User: The target is the probable transcription termination protein NusA from Hadesarchaea archaeon.

Target sequence: MIKLTTEEIRYMGLFEQVTNVPAKDCVIDDVSKSLVTFVIDADKLGRAIGRQGSNIKALSKMIGKDVEVVAFSEDCLQLVKNALAPAVVENVEIVERNGRKIAVVTMDFENRRRAIGKGGRRIRNAKKIVWRHHGIEDIVFR

Starting minibinder: MSYEELLEELEDLDEEFAEQILAAYRELFEQSGGKDEDDFADFVKDYWGYQKDKIQEYLEELQ

The two are predicted to dock like this:
């Protein structure tokens, strides 16, 4: 079971209120404090987004932070790819070193910049998500 | 905007990226259980509407 803070629980409640989709998880970037990322069931992605992204825009205004959504996957490779959107991933491999699982991601330079995000906030939230759901300790780029 | 106008917008932005992002959107659509091509067009319009500002935010940091 994922342990959530009071703030994360509050944001998950707002997310469901706005989108009519329950969130599976909520991560907040501790460094920038400017990005909240929700993990949701993949079959609810369109409903959560809303027409032309309207639900996410509304939620962002309510929270006062940028909001992103990530489709959950039981396939760890797919979850890594989903967590790095809008970056387009060419390939993901899981390598294991000393019992530590690390995702090695192949993408071109422009997509690396997208995956990192403003001030590194996207990659930090992506790392939290892949750790919490699949025990992947790091994401590195090749 | 119409789906056709959206496709023109994507191609005007960057032809290689347009191909990449539409393939990624197809993958996400299929992950969500989608199969109907008309539903895919609606999905792309909604998801691009959500994502395009995020793609552009990086470019603004470089100014």
């Amino acid at each position: 079971m994922i342990k959530l803070t009071t703030e994360e629980i509050r944001y998950m409640g707002l997310f469901e209120q706005v989108t009519n989709v329950p969130a599976k998880d909520c991560v907040i970037d501790d460094v920038s404090k400017s990005l909240v990322t929700f993990v949701i069931d993949a079959d609810k992605l369109g409903r959560a987004i809303g027409r032309q992204g309207s639900n996410i825009k509304a939620l962002s205004k309510m929270i006062g932070k940028d909001v992103e959504v990530v489709a959950f996957s039981e396939d760890c490779l797919q979850l890594v790819k989903n967590a790095l959107a809008p970056a387009v991933v060419e390939n993901v491999e899981i390598v294991e070193r000393n019992g530590r699982k690390i995702a090695v991601v192949t993408m071109d330079f422009e997509n690396r910049r997208r995956a990192i995000g403003k001030g590194g906030r996207r990659i930090r939230n992506a790392k939290k998500i892949v750790w919490r759901h699949h025990g992947i300790e790091d994401i590195v780029f090749r | 905007m119409s789906y056709e106008e959206l496709l023109e917008e994507l191609e005007d932005l960057d032809e290689e990226f347009a191909e990449q992002i539409l393939a990624a959107y197809r993958e996400l659509f299929e992950q969500s259980g989608g199969k109907d091509e008309d539903d895919f067009a609606d999905f792309v319009k909604d998801y691009w509407g959500y994502q395009k500002d995020k793609i552009q935010e990086y470019l603004e940091e470089l100014q």

Reply: All structures and binding outcomes discussed here come from computational prediction, not from experiment.

User: The first variant is M1Q/A24S. The binder's M1 grazes the target's Q52, and its A24 grazes the target's V88. What happens?

Reply: The pair is predicted to be neutral, so the starting design remains the reference, the best so far. Q1 and S24 make the same faint contacts, probably too faint to matter.

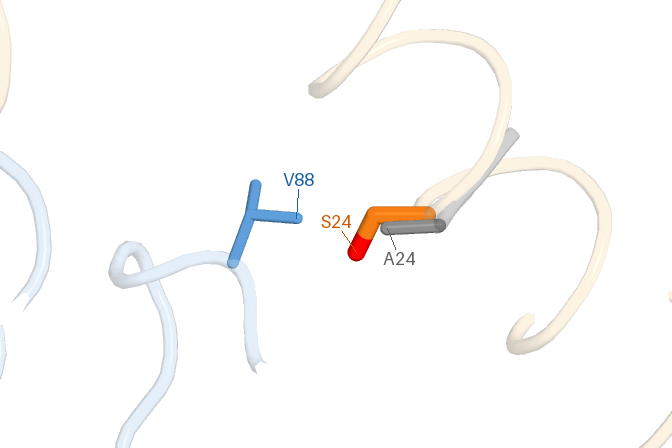
A24S beside the target's V88, with the old side chain in gray, the new one in orange and target residues in blue. Each close-up shows one of several predicted models, with close polar atoms joined by dashes; a bond that most other predictions lack is treated as absent in the text.

User: What about Y3F/Q56A? Neither binder residue touches the target consistently.

Reply: Computed binding stays about level, and the reference is unchanged. F3 and A56 also lack steady contacts, so these positions seem to contribute little.

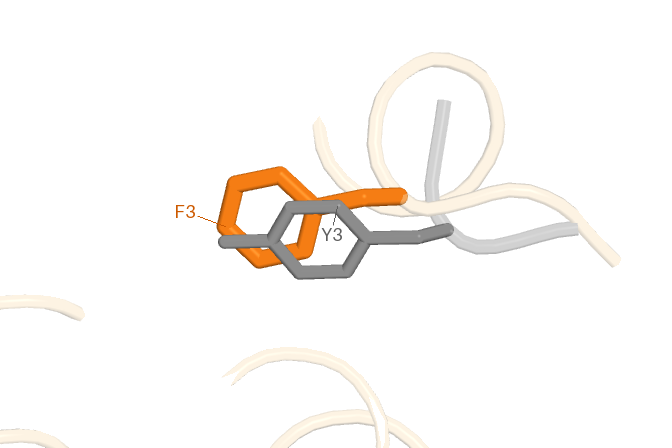
Y3F, with no target residue near enough to be drawn.

User: Next is A24L alone, replacing the second-helix alanine that just reaches the target's V88.

Reply: It is predicted to improve binding and becomes the reference. L24 packs against the target's P86 and V88. Leucine probably bridges a gap that alanine and serine are too short to span, burying the nonpolar surface of this loop.

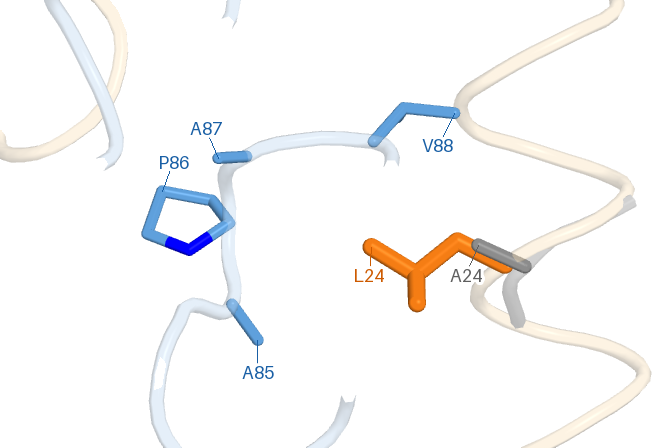
A24L with target residues A85, P86, A87 and V88.

User: How does Y47S/Q51P fare? In the binder's third helix, Y47 rests on the target's L45 and I49, and Q51 on its P86.

Reply: Computed binding goes down sharply, and the variant is dropped. The prediction finds no reliable way to place it on the target. Serine gives up a large hydrophobic surface and proline tends to break helices, so either could be responsible.

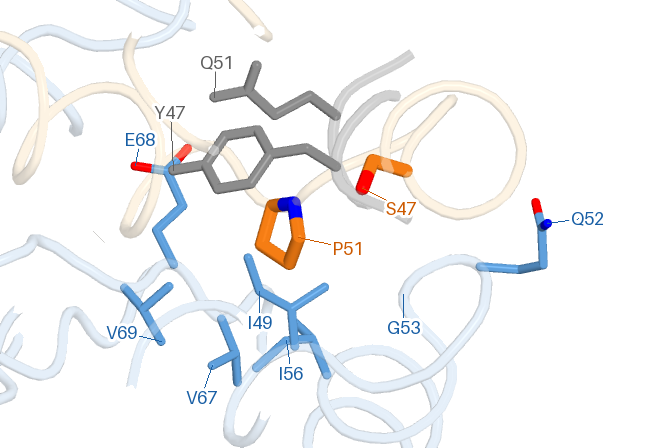
Y47S/Q51P laid onto the earlier design's pose, near target residues including I49, I56 and V69.

User: And E57D/L62I? The binder's E57 lies against the target's K118, while L62, near the C-terminus, has no regular partner.

Reply: This variant performs about the same in silico, so the reference stands. The shorter D57 loses K118, while I62 picks up the target's R113. These peripheral changes may cancel, or both may be minor.

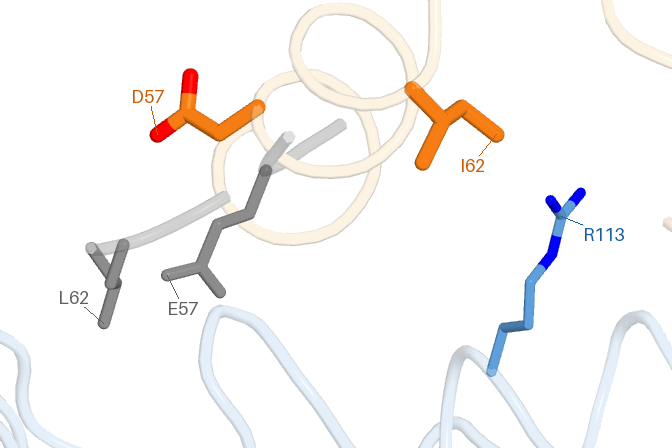
L62I and E57D with the target's R113, the old binder laid onto the new pose.

User: Consider Q51V/Y58V. The binder's Q51 touches the target's P86, and Y58 has no stable contact in the current reference.

Reply: The combination is predicted to be deleterious and is not kept. V51 still meets P86 and V58 reaches the target's R113 and R114, but the binder's Y47 loses the target's L45. Valine's branching suits helices poorly, so the third helix may sit less well, though neither mutation can be blamed individually.

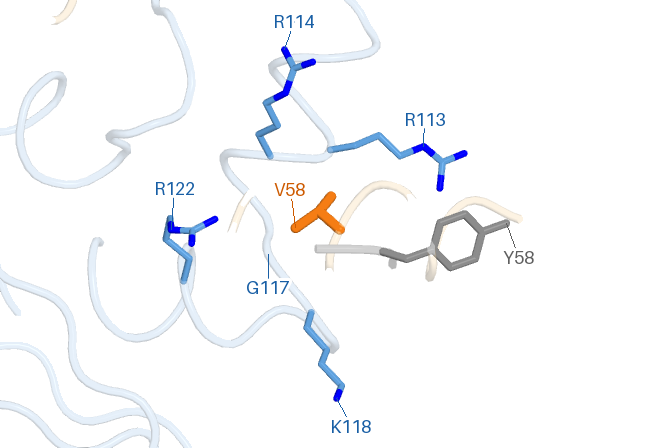
Y58V with target residues R113, R114, K118 and R122.

User: What does Q51R do by itself, at that same contact with the target's P86?

Reply: It underperforms in silico, leaving the reference in place. The new arginine keeps P86, forms a salt bridge with the target's E68 and hydrogen-bonds to the backbone of A85. However, it also sits near the target's positively charged R122. The binder's K54 leaves the target's V67 and E68 for D66, and its Y47 loses L45. Repulsion and disturbed neighbors may outweigh the new bonds.

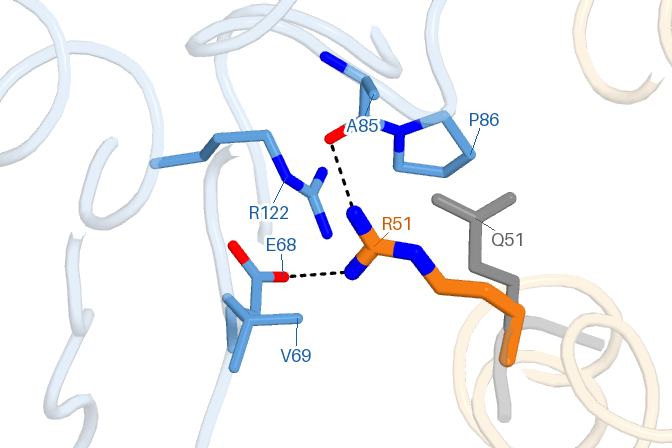
Q51R among target residues E68, V69, A85, P86 and R122.

User: Now L24V/Y50T. The binder's L24 covers the target's P86 and V88. Its Y50 packs against I49, I56, E68 and V69, and hydrogen-bonds to the V69 backbone.

Reply: These mutations are predicted to impair binding severely and are discarded. No dependable bound structure emerges. Both shorten a well-packed side chain, and threonine probably can neither fill the tyrosine's site nor reach that backbone, but their separate costs are unknown.

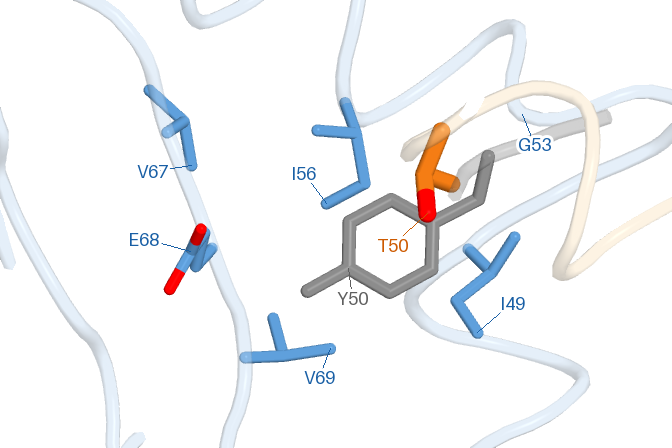
Y50T with target residues including I49, I56, E68 and V69.

User: What follows from Q20L/Q51I? The binder's Q20 lies on the target's V88 and hydrogen-bonds to D108 and N111, while its Q51 sits against P86.

Reply: There is a large fall in computed binding, so the reference stays. The variant's position on the target is too uncertain to read contacts from. Leucine cannot make the side-chain hydrogen bonds of Q20, and a branched isoleucine may fit poorly at 51. Either would be a plausible cause.

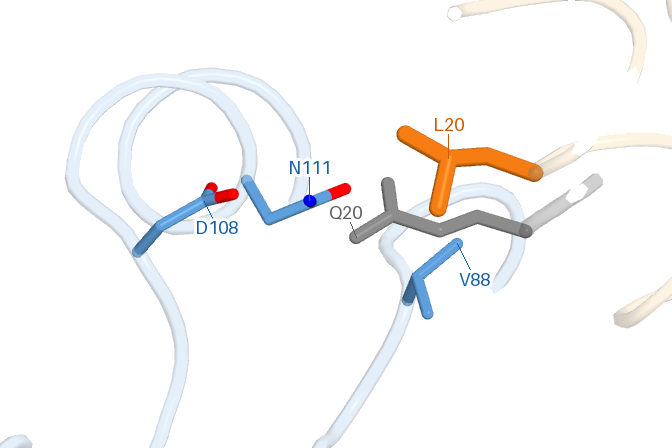
Q20L beside target residues V88, D108 and N111.

User: Take Q31M/Y50N. The binder's Q31 touches the target's Q78 and hydrogen-bonds to N82, and its Y50 occupies the site around I49, I56 and V69.

Reply: This pair underperforms badly in silico and is set aside. It has no convincing binding arrangement. As with threonine, a small polar residue at 50 probably leaves hydrophobic surface uncovered. Methionine also gives up the amide that bonds to N82, which may add to the loss.

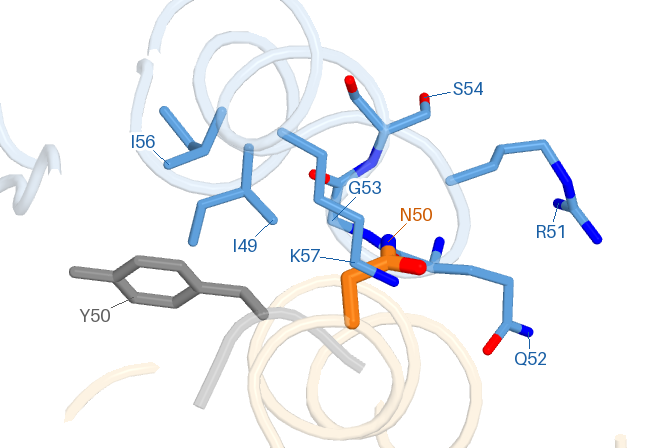
Y50N laid onto the earlier design's pose, near target residues including I49, G53 and I56.

User: How about S32K? This serine in the binder's second helix only brushes the target's A42 and D43.

Reply: The mutation is predicted to be strongly deleterious and is not carried forward. The binder no longer has a well-defined place on the target. Serine's slight contacts don't explain that, but lysine may be too long for the space, or be repelled by the target's nearby K44 and R47.

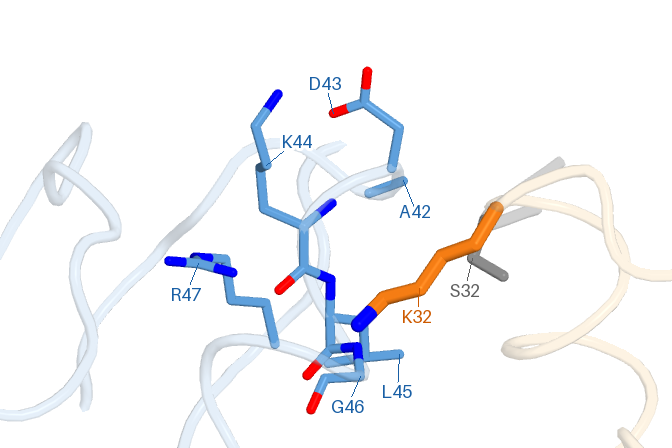
S32K laid onto the earlier design's pose, near target residues including A42, D43, K44 and R47.

User: Next comes D46M/E57M. The binder's D46 lies against the target's R51 and hydrogen-bonds to the backbone of Q52, while its own backbone bonds to that of G53. Its E57 touches K118.

Reply: Computed binding goes down steeply, and the reference holds. No trustworthy complex is predicted. Methionine cannot reproduce the aspartate's side-chain hydrogen bond, and both mutations remove negative charge beside basic target residues. E57D lost the K118 contact without evident harm, which points tentatively to position 46.

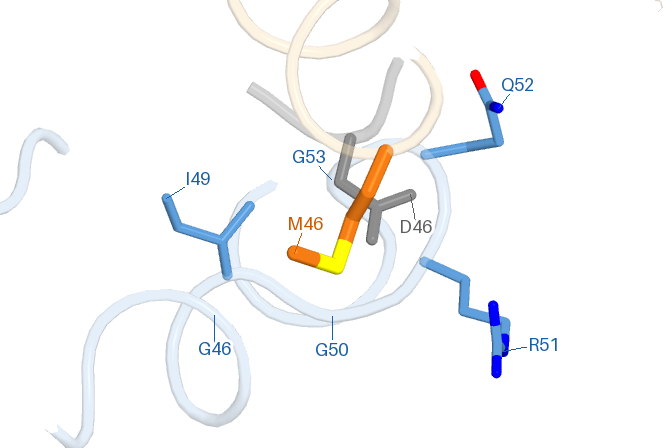
D46M by the target's G50, R51, Q52 and G53.

User: And D46N/Y50W? The binder's D46 holds the target's loop from R51 to G53, and its Y50 combines packing with a hydrogen bond to the V69 backbone.

Reply: The variant is predicted to impair binding greatly, so it is dropped. N46 keeps the loop hydrogen bonds, and W50 packs against the same residues as tyrosine but lacks the V69 bond. Elsewhere, the binder's I21 and L62 gain the target's P86 and E110, while its K54 stops packing on E68. The missing hydroxyl, the bulkier ring or the lost charge at 46 could each outweigh contacts that look largely intact.

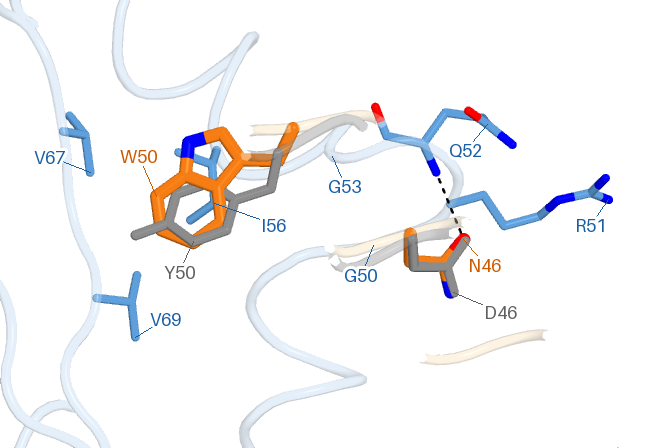
Y50W and D46N with target residues including R51, Q52, I56 and V69.

User: What about Y47F/K54F? The binder's Y47 sits on the target's L45 and I49. Its K54 lies along E68 and hydrogen-bonds to the backbone of V67.

Reply: It outperforms the reference in silico and replaces it, now carrying A24L/Y47F/K54F. F47 retains L45 and I49, suggesting that the ring is what matters there. F54 gives up the hydrogen bond and packs against the target's D66 and E68. It may help by burying more surface or by removing a positive charge near the target's R121 and R122, though the two mutations are not tested apart.

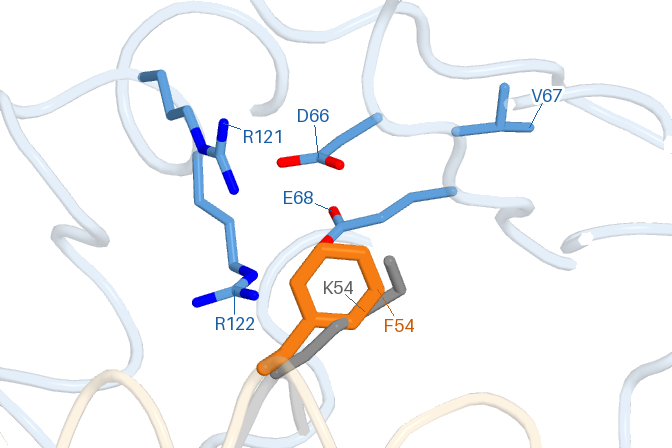
K54F with target residues D66, V67, E68, R121 and R122.

User: Then Y58M/L62R. In this reference, the binder's Y58 touches the target's E110, R113 and R114 and hydrogen-bonds to the E110 backbone. Its L62 rests on R113.

Reply: Computed binding goes up, and both mutations join the reference. M58 packs against R113 and R114, with a backbone hydrogen bond to R113, while R62 only skims R113. The binder's F54 moves from D66 and E68 to the target's P86 and R114, and its L24 gains A85. Flexible methionine may let the helix settle closer, but the credit belongs to the pair.

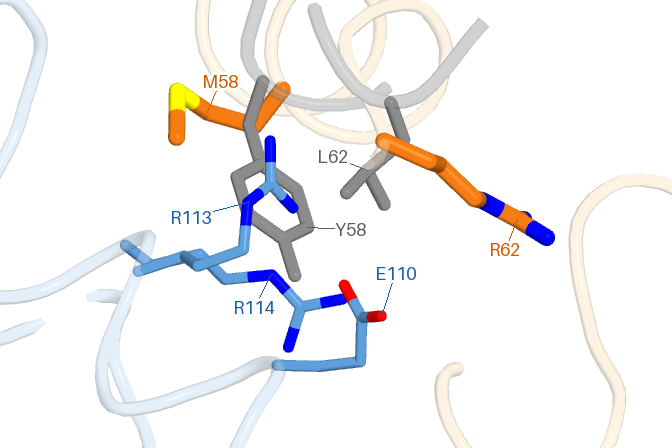
Y58M and L62R with target residues E110, R113 and R114.

User: How does D42Q/Q51R compare? The binder's D42 has no lasting target contact, and its Q51 still meets the target's P86.

Reply: It is predicted to be highly deleterious and is not adopted. Q42 has no steady partner either. The arginine again bonds to the target's E68 and A85 while approaching R122. The binder's L24, F54 and M58 lose their packing on A85, R114 and R113, respectively. Given its earlier result, Q51R is the likelier cause.

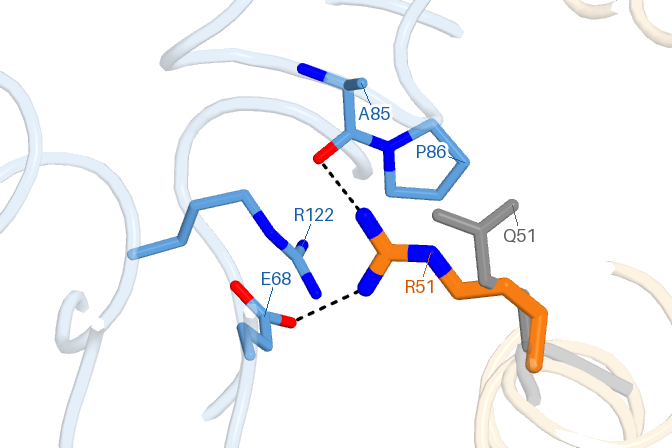
Q51R beside target residues E68, A85, P86 and R122.

User: And L10F/Q51R? L10, in the binder's first helix, makes no consistent contact, and Q51 touches the target's P86.

Reply: This variant underperforms by a wide margin in silico, so the reference is retained. F10 stays off the interface, and the arginine takes up the same position between E68 and R122. The binder loses the packing of I55 on the target's P86, the M58 hydrogen bond to R113 and the E61 salt bridge with K118. The arginine may be unseating the end of the third helix.

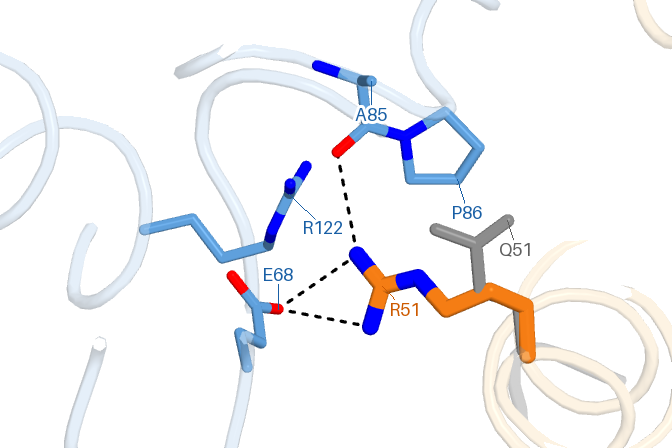
Q51R with the target's E68, A85, P86 and R122.

User: What about Q51R alone on this reference, again replacing the glutamine against the target's P86?

Reply: Computed binding goes down markedly, and the glutamine stays. The arginine makes the same bonds near R122, while the binder's F54 loses R114 and its M58 loses R113. Q51R is therefore enough for a large predicted loss without D42Q or L10F. It appears to cost more here than on the earlier reference, perhaps because F54 now occupies the same region.

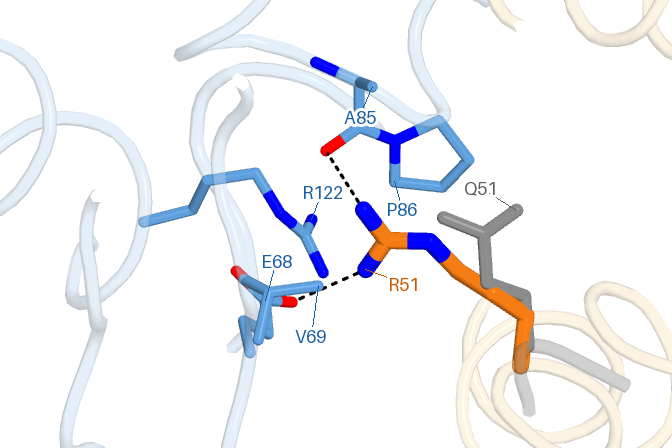
Q51R surrounded by target residues E68, V69, A85, P86 and R122.

User: Which design is best overall?

Reply: The one carrying A24L/Y47F/K54F/Y58M/L62R. It far outperforms the starting design in silico, and its interface is predicted with confidence.

Final sequence: MSYEELLEELEDLDEEFAEQILALYRELFEQSGGKDEDDFADFVKDFWGYQKDFIQEMLEERQ

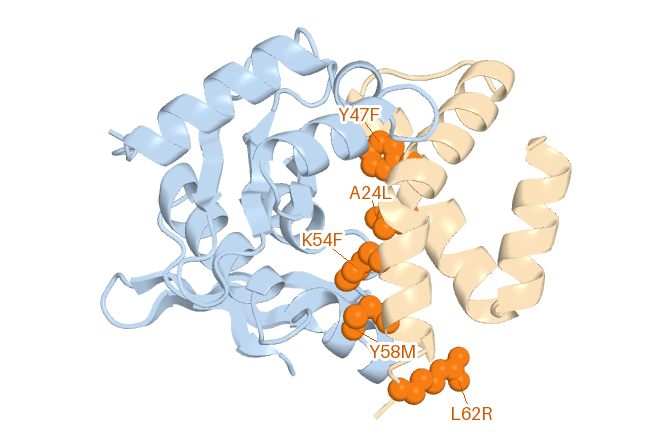
The whole final complex, with the target in pale blue, the binder in pale orange and side chains that differ from the start as orange spheres.

User: What does this target want from a binder?

Reply: The predictions favor hydrophobic packing from the second and third helices, held by well-placed polar groups. Leucine at binder position 24 covers the target's A85, P86 and V88, and is the only gain traced to a single mutation. An aromatic ring at 47 covers L45 and I49, and tyrosine at 50 fills the site around I49 and I56 while bonding to the V69 backbone. Phenylalanine at 54 and methionine at 58 suit the surface around P86, R113 and R114, though each arrives with a second mutation.

On the polar side, the predictions favor keeping the binder's D46 against the target loop from R51 to G53, Q20 by N111, Q31 by N82 and Q51 on P86. The evidence for the first three comes only from paired mutations. Binder positions 1, 3 and 56 look tolerant of the changes tried.

The clearest things to avoid are lysine at 32 and arginine at 51, each predicted to impair binding on its own and each near positive charge on the target. Variants that shrink 47, replace Y50, or put proline or a beta-branched residue at 51 also fare poorly in silico. A new salt bridge is not favored when it comes with nearby repulsion and the loss of neighboring contacts.